The target is an ANTAR domain-containing response regulator from unclassified Mesotoga.

Target sequence, possibly a single domain: MDNSLNILIAEDEYIVLRGLKETLIGLGHNVIGEAMDGETFVKLALEKDPDLLIVDINLPALSGIEAIERIGKVKLVPSIIVTGYSSEETVKRANSAG

Starting antibody Fv, with heavy (HC) and light (LC) chains each numbered sequentially: VH: QVQLQQSRAELARPGASVKMSCKASGYTFTKYNMQWVKQRPGQALEWIGYIMPANGDSKNNQKFKDKATLTADKSSSTAYMQLSSLTSDDSAVYYCARLGANNVYWGQGTTLTVSS VL: DIVLTQSPAILSVTPGDSVSLSCRASQSVLIFLHWYQQRSHESPRLLITYASTLASGIPSRFSGNGSGTDFTLNINSVETEDFGMYFCQQFYDVPFTFGGGTKLEIK

Co-folded model of the target and the binder:
């Protein structure tokens, strides 16, 4: 059974963002968008059709929590909020979610 | 194509209640909140609130807290708005709208006339 | 509540003129602003989303710019079908408030 997800990710540290993207792709998921700040993240989440949002709690412009709250006022997207732990932990949580 | 089909015009007496509908098609009804908007003749648009079809939660503008009750029926992909204790100030066109994606989809509007 | 103030209230022009309509927010809404056109007895029509992104099917004579608190809708070379009401709406935070509108009318 194909369980590939369309995932939108947000992280303000480029190396962490790239590592997360490559790991998710290696697990068979599609990373359909990336953001390094909360404003861009909300825009992409509303523009695209993600199955899952993975967002760092600390982002410029809007925090990860503030961004998720605003997205939820428009549409429903499952989300994982990360507190700055390693990308390996984040990937484990994403796989458990779906 | 996304379509929002609203119920027909309503005529009501002061003090009554009315329930109007907005039937959605062309998208997954439970994925998006349904917005409701009021417009009196010749006036600006007023945001009433939204309903979250997935779980039935709603958020109303404080101005409409005791006036409008928003609900949804997932099985029929239909959102509802009930207006209570009607007065002449409630005479308006009421729209449902779906925000999100790269467009906003509006219903055709339901005209409510409240007269004694 | 975030108040949107549109100016001017009425703008009288001749077809072919270029015009700018203003929308000012009482606090920052980042880029989360819609522009709508509304003709008499019709539902609003989305023109611009995210302050500057042209909506599907909208002629390129329409454009938007701004972020934060100050937003502009531009109509380059107004056509006869462009006359009507124009509204802004912020979708940054609930209540998703609207501006009072600008009426674009023929001079």

All structures here are computed, so every effect on binding is a prediction rather than a measurement.

## Design 1: HC position 100

Mutating HC glycine 100 to tryptophan leaves predicted affinity greatly diminished versus the starting design, which remains the incumbent. Gly100, in CDR-H3, only grazes target Leu46 and Val74. With tryptophan, the complex cannot be modeled reliably, suggesting that there is no room for a large ring.

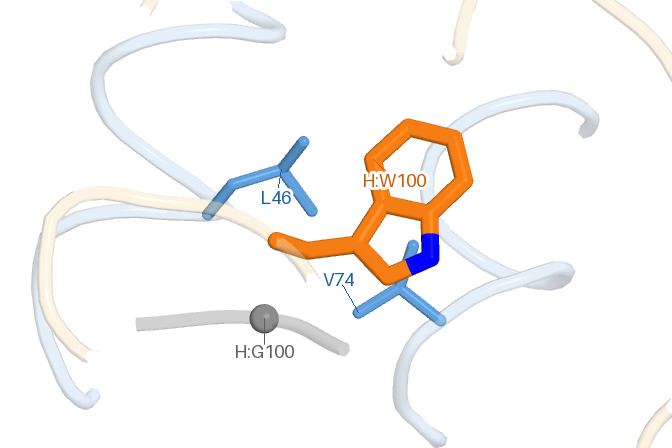
HC glycine 100 to tryptophan beside target Leu46 and Val74, with the old residue gray, the new orange and the target blue. Each close-up shows one of several predicted models, with close polar atoms joined by dashes; the description keeps to bonds found in a majority of the models.

## Design 2: LC positions 30 and 92

The pairing of LC leucine 30 to histidine and LC tyrosine 92 to aspartate merits attention because it improves predicted binding. In CDR-L1, His30 packs against target Glu39 and Leu62, as leucine did. In CDR-L3, Asp92 replaces tyrosine's packing on target Leu62 and Arg70 with a salt bridge to Arg70. Charge pairing is a plausible benefit, although neither mutation can be credited alone. Both enter the new incumbent.

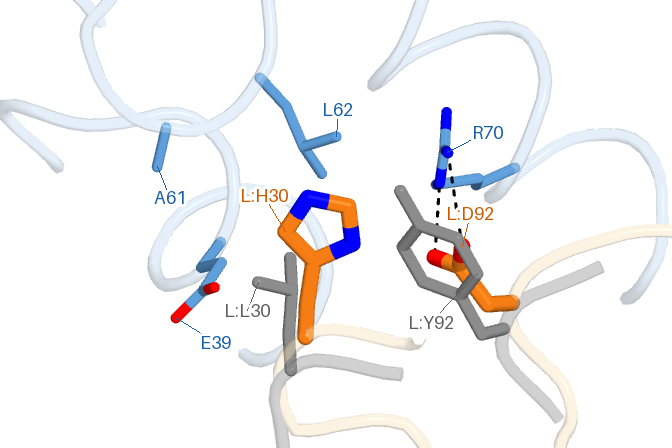
LC leucine 30 to histidine and tyrosine 92 to aspartate, with target Glu39, Ala61, Leu62 and Arg70.

## Design 3: LC positions 30 and 53

The changes are LC histidine 30 to asparagine and LC threonine 53 to asparagine, and the predicted hold is looser than the incumbent's. Asn30 keeps target Glu39 but loses Leu62, while position 53, in CDR-L2, stays marginal near target Lys43. The lost packing may be responsible, but the effects cannot be separated. Both mutations are dropped.

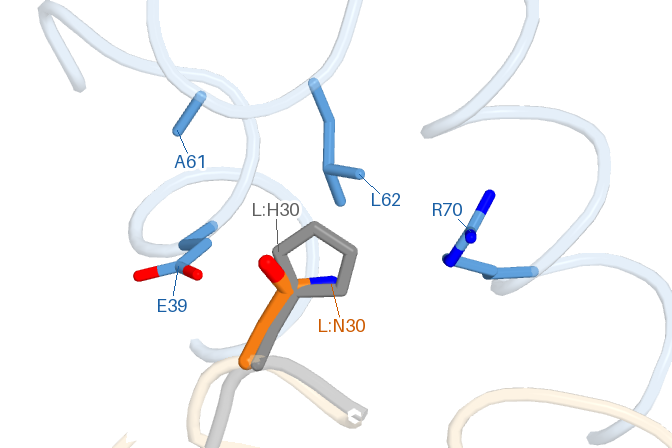
LC histidine 30 to asparagine, with target Glu39, Ala61, Leu62 and Arg70.

## Design 4: HC position 50

The HC tyrosine 50 to leucine variant yields a predicted affinity gain and becomes the incumbent. In CDR-H2, tyrosine packed against target Lys73, which leucine scarcely reaches. HC Asn33, Met52 and Lys59 now pack there instead, although LC Asp93 loses its salt bridge to that lysine. Removing the ring may let its neighbors settle around the lysine's hydrocarbon stem.

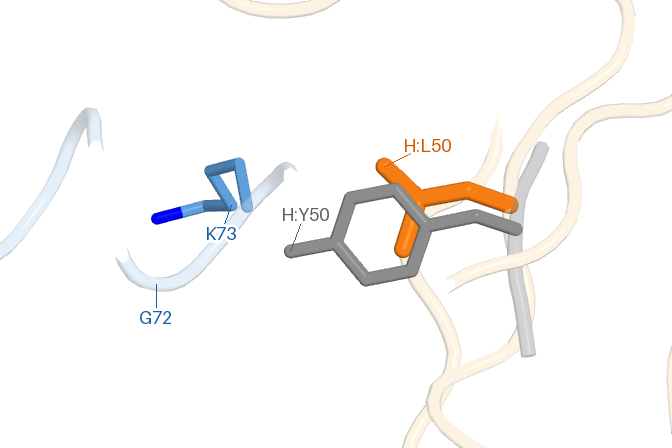
HC tyrosine 50 to leucine, with target Gly72 and Lys73.

## Design 5: HC position 99

With HC leucine 99 to glutamine, the antibody is predicted to bind more tightly than the incumbent, and replaces it. Both side chains pack against target Val74, so the direct contact does not explain the gain. Elsewhere, HC Ala101 shifts from target Leu46 to Glu47, while LC Phe32 picks up target Leu62 and LC Tyr50 picks up Leu46. The interface may simply seat better.

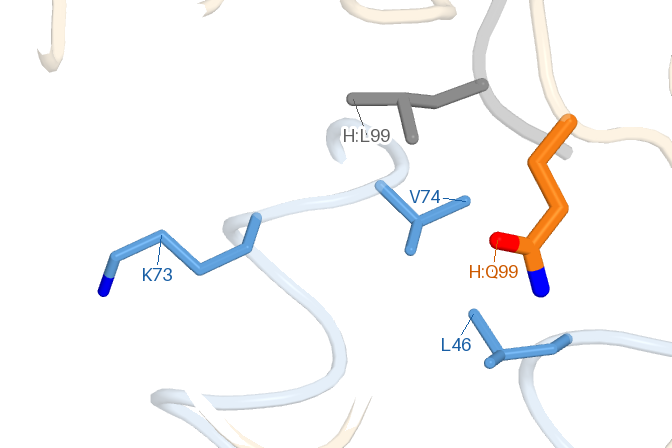
HC leucine 99 to glutamine, with target Leu46, Lys73 and Val74.

## Design 6: HC position 54

Mutating HC alanine 54 to histidine leaves predicted affinity about level with the incumbent, which stays. The larger CDR-H2 side chain turns a glancing contact with target Leu76 into packing, apparently to little benefit.

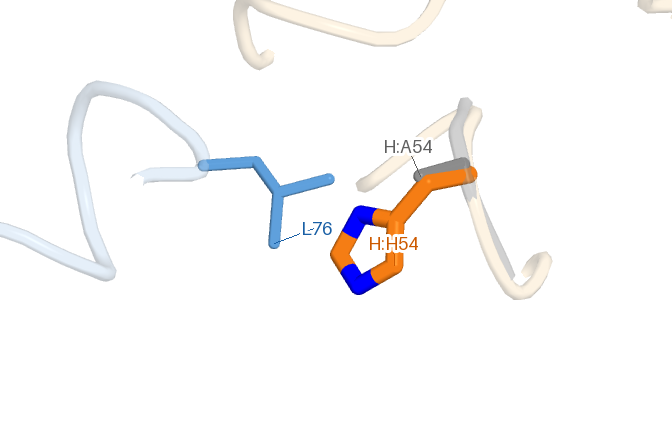
HC alanine 54 to histidine, with target Leu76.

## Design 7: HC position 32

HC tyrosine 32 to aspartate merits attention because it severely impairs predicted binding. Tyr32, in CDR-H1, lies against target Lys75, whereas aspartate barely reaches it and forms no salt bridge. Neighboring HC Lys31 and Asn33 lose hydrogen bonds to the backbone of target Leu76 and Gly72, respectively. The ring probably braces this loop in a way that an opposite charge cannot. The incumbent stands.

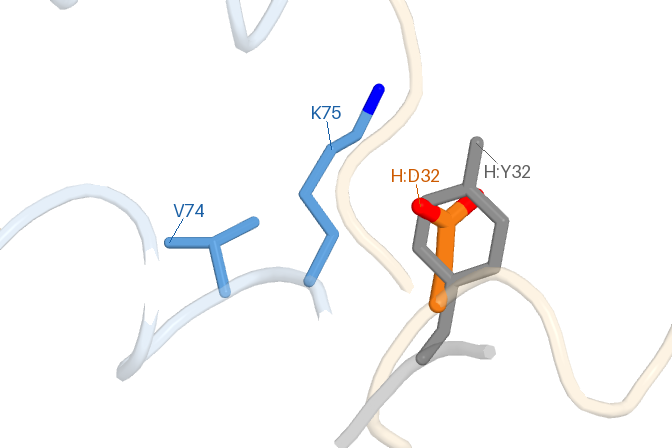
HC tyrosine 32 to aspartate, with target Val74 and Lys75.

## Design 8: HC position 102

The change is HC asparagine 102 to tyrosine, and the predicted hold is neither appreciably tighter nor looser. Asparagine only brushes target Glu47, while tyrosine packs against it and adds a hydrogen bond. Such a bond may do little more than replace one with water. The incumbent keeps Asn102.

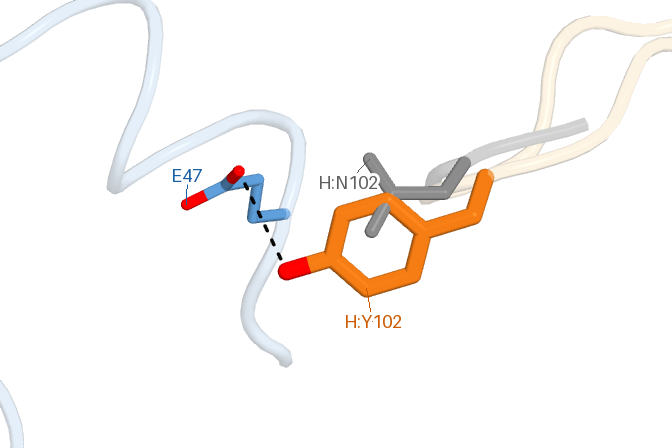
HC asparagine 102 to tyrosine, with target Glu47.

## Design 9: HC position 101 and LC position 92

The variant combining HC alanine 101 to serine and LC aspartate 92 to proline shows a predicted affinity loss. Ser101 keeps alanine's packing on target Glu47 and adds a hydrogen bond to its backbone. Pro92 packs against target Arg70 but gives up the salt bridge and backbone hydrogen bond, although LC Asp93 takes over the charge pairing. Proline is the likelier cause, but it is not tested alone. Neither mutation is kept.

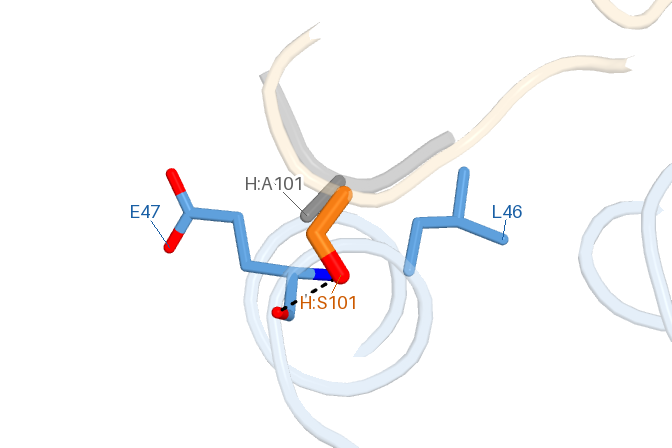
HC alanine 101 to serine, with target Leu46 and Glu47.

## Design 10: HC position 102

With HC asparagine 102 to aspartate, the antibody is predicted to bind about as tightly as the incumbent, which stays. The faint contact with target Glu47 disappears, perhaps through charge repulsion. Since neither adding nor removing contact matters much, this position appears peripheral.

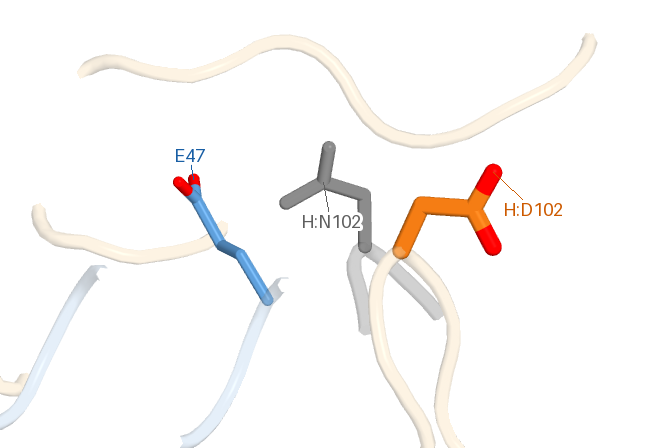
HC asparagine 102 to aspartate, with target Glu47.

## Design 11: LC position 92

Mutating LC aspartate 92 to glutamate leaves predicted affinity diminished versus the incumbent. Glutamate preserves the salt bridge and backbone hydrogen bond with target Arg70, and adds packing. However, LC Phe32 loses target Leu62 and LC Tyr50 loses target Leu46, while other contacts form. The extra methylene may nudge the light chain out of its preferred position. Asp92 stays.

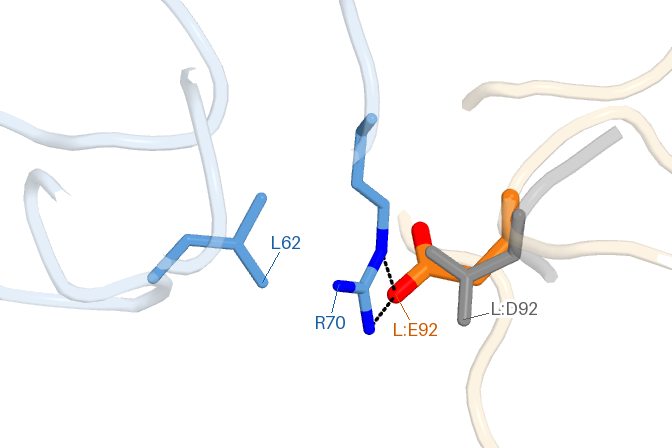
LC aspartate 92 to glutamate, with target Leu62 and Arg70.

## Design 12: HC position 101

HC alanine 101 to glycine is instructive because it hardly moves predicted binding. Alanine's packing on target Glu47 gives way to a hydrogen bond between the backbones of Gly101 and target Leu46. HC Asn102 now packs on Glu47, which may compensate. The incumbent is unchanged.

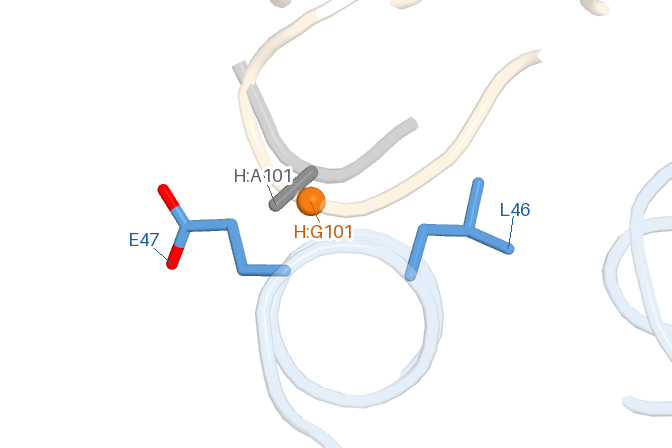
HC alanine 101 to glycine, with target Leu46 and Glu47.

## Design 13: HC position 33 and LC position 31

The changes are HC asparagine 33 to lysine and LC isoleucine 31 to phenylalanine, and the predicted hold is far looser. Asn33 hydrogen-bonds to the backbone of target Gly72, Lys73 and Val74, whereas Ile31 only skims target Glu39 and Lys43. No dependable bound arrangement emerges for the variant. Replacing that amide with a long cation near target lysines could explain this, but the bulky phenylalanine may also contribute. Both are discarded.

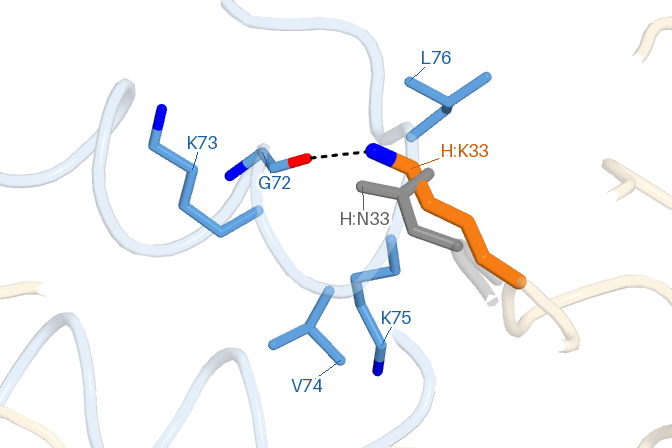
HC asparagine 33 to lysine, with target Gly72, Lys73, Val74, Lys75 and Leu76.

## Design 14: LC position 30

The LC histidine 30 to valine variant shows a large predicted affinity loss and is set aside. Like asparagine, valine contacts target Glu39 but misses Leu62, whereas histidine and the original leucine reach both. Shape and reach therefore seem more important here than hydrophobicity alone.

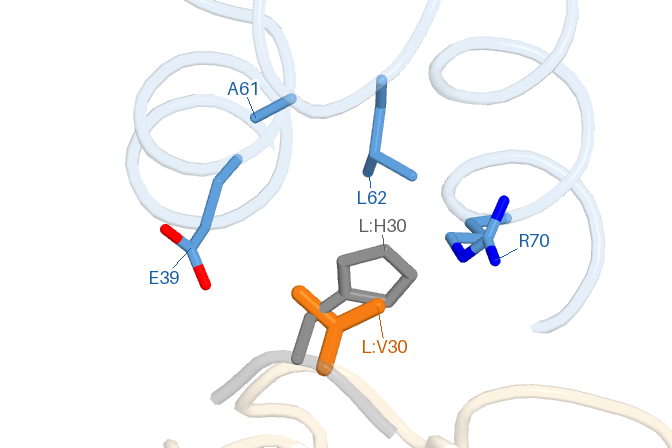
LC histidine 30 to valine, with target Glu39, Ala61, Leu62 and Arg70.

## Design 15: LC position 32

With LC phenylalanine 32 to lysine, the antibody is predicted to bind far more loosely than the incumbent, which stands. Phe32, in CDR-L1, packs against target Val42 and Leu62, and with lysine the complex has no convincing model. A charge on this hydrophobic patch, near target Arg70, is probably costly.

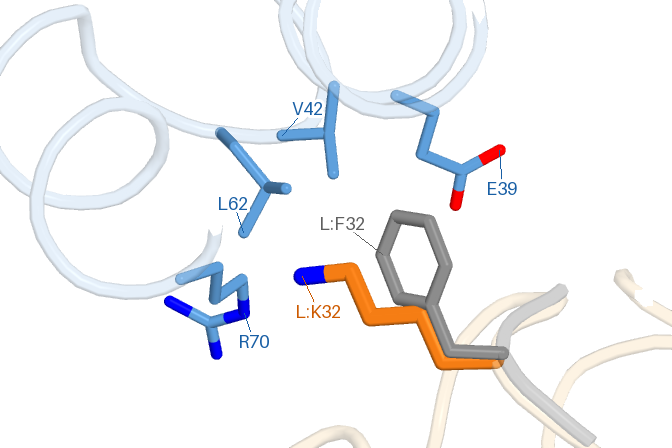
LC phenylalanine 32 to lysine, laid onto the incumbent's pose, with target Glu39, Val42, Leu62 and Arg70.

## What the target favors

The best is design 5, predicted to bind far better than the starting antibody. It carries LC His30 and Asp92 with HC Leu50 and Gln99.

Final sequence: VH: QVQLQQSRAELARPGASVKMSCKASGYTFTKYNMQWVKQRPGQALEWIGLIMPANGDSKNNQKFKDKATLTADKSSSTAYMQLSSLTSDDSAVYYCARQGANNVYWGQGTTLTVSS VL: DIVLTQSPAILSVTPGDSVSLSCRASQSVHIFLHWYQQRSHESPRLLITYASTLASGIPSRFSGNGSGTDFTLNINSVETEDFGMYFCQQFDDVPFTFGGGTKLEIK

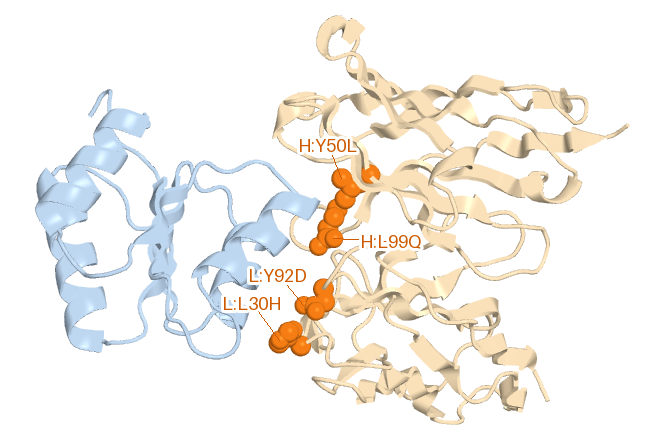
The final complex, with the target pale blue, the binder pale orange and mutated side chains as orange spheres.

On the light chain, the predictions favor an aromatic ring at 32 against target Val42 and Leu62, a side chain at 30 that spans target Glu39 and Leu62, and a short acid at 92 facing target Arg70. LC Tyr50 covers the helical face bearing target Lys43, Leu46 and Glu47.

On the heavy chain, they favor tyrosine at 32 against target Lys75 and retaining Asn33, which bonds to the target backbone from Gly72 to Val74. Leucine is preferred to tyrosine at 50, beside target Lys73, and glutamine to leucine at 99, beside target Val74. HC Lys31 supplies a salt bridge to target Asp49.

The predictions argue against great bulk at HC 100, charged replacements for either ring at position 32, valine at LC 30 and a longer acid at LC 92. Extra contacts at HC 54 and 102 bring no clear predicted benefit.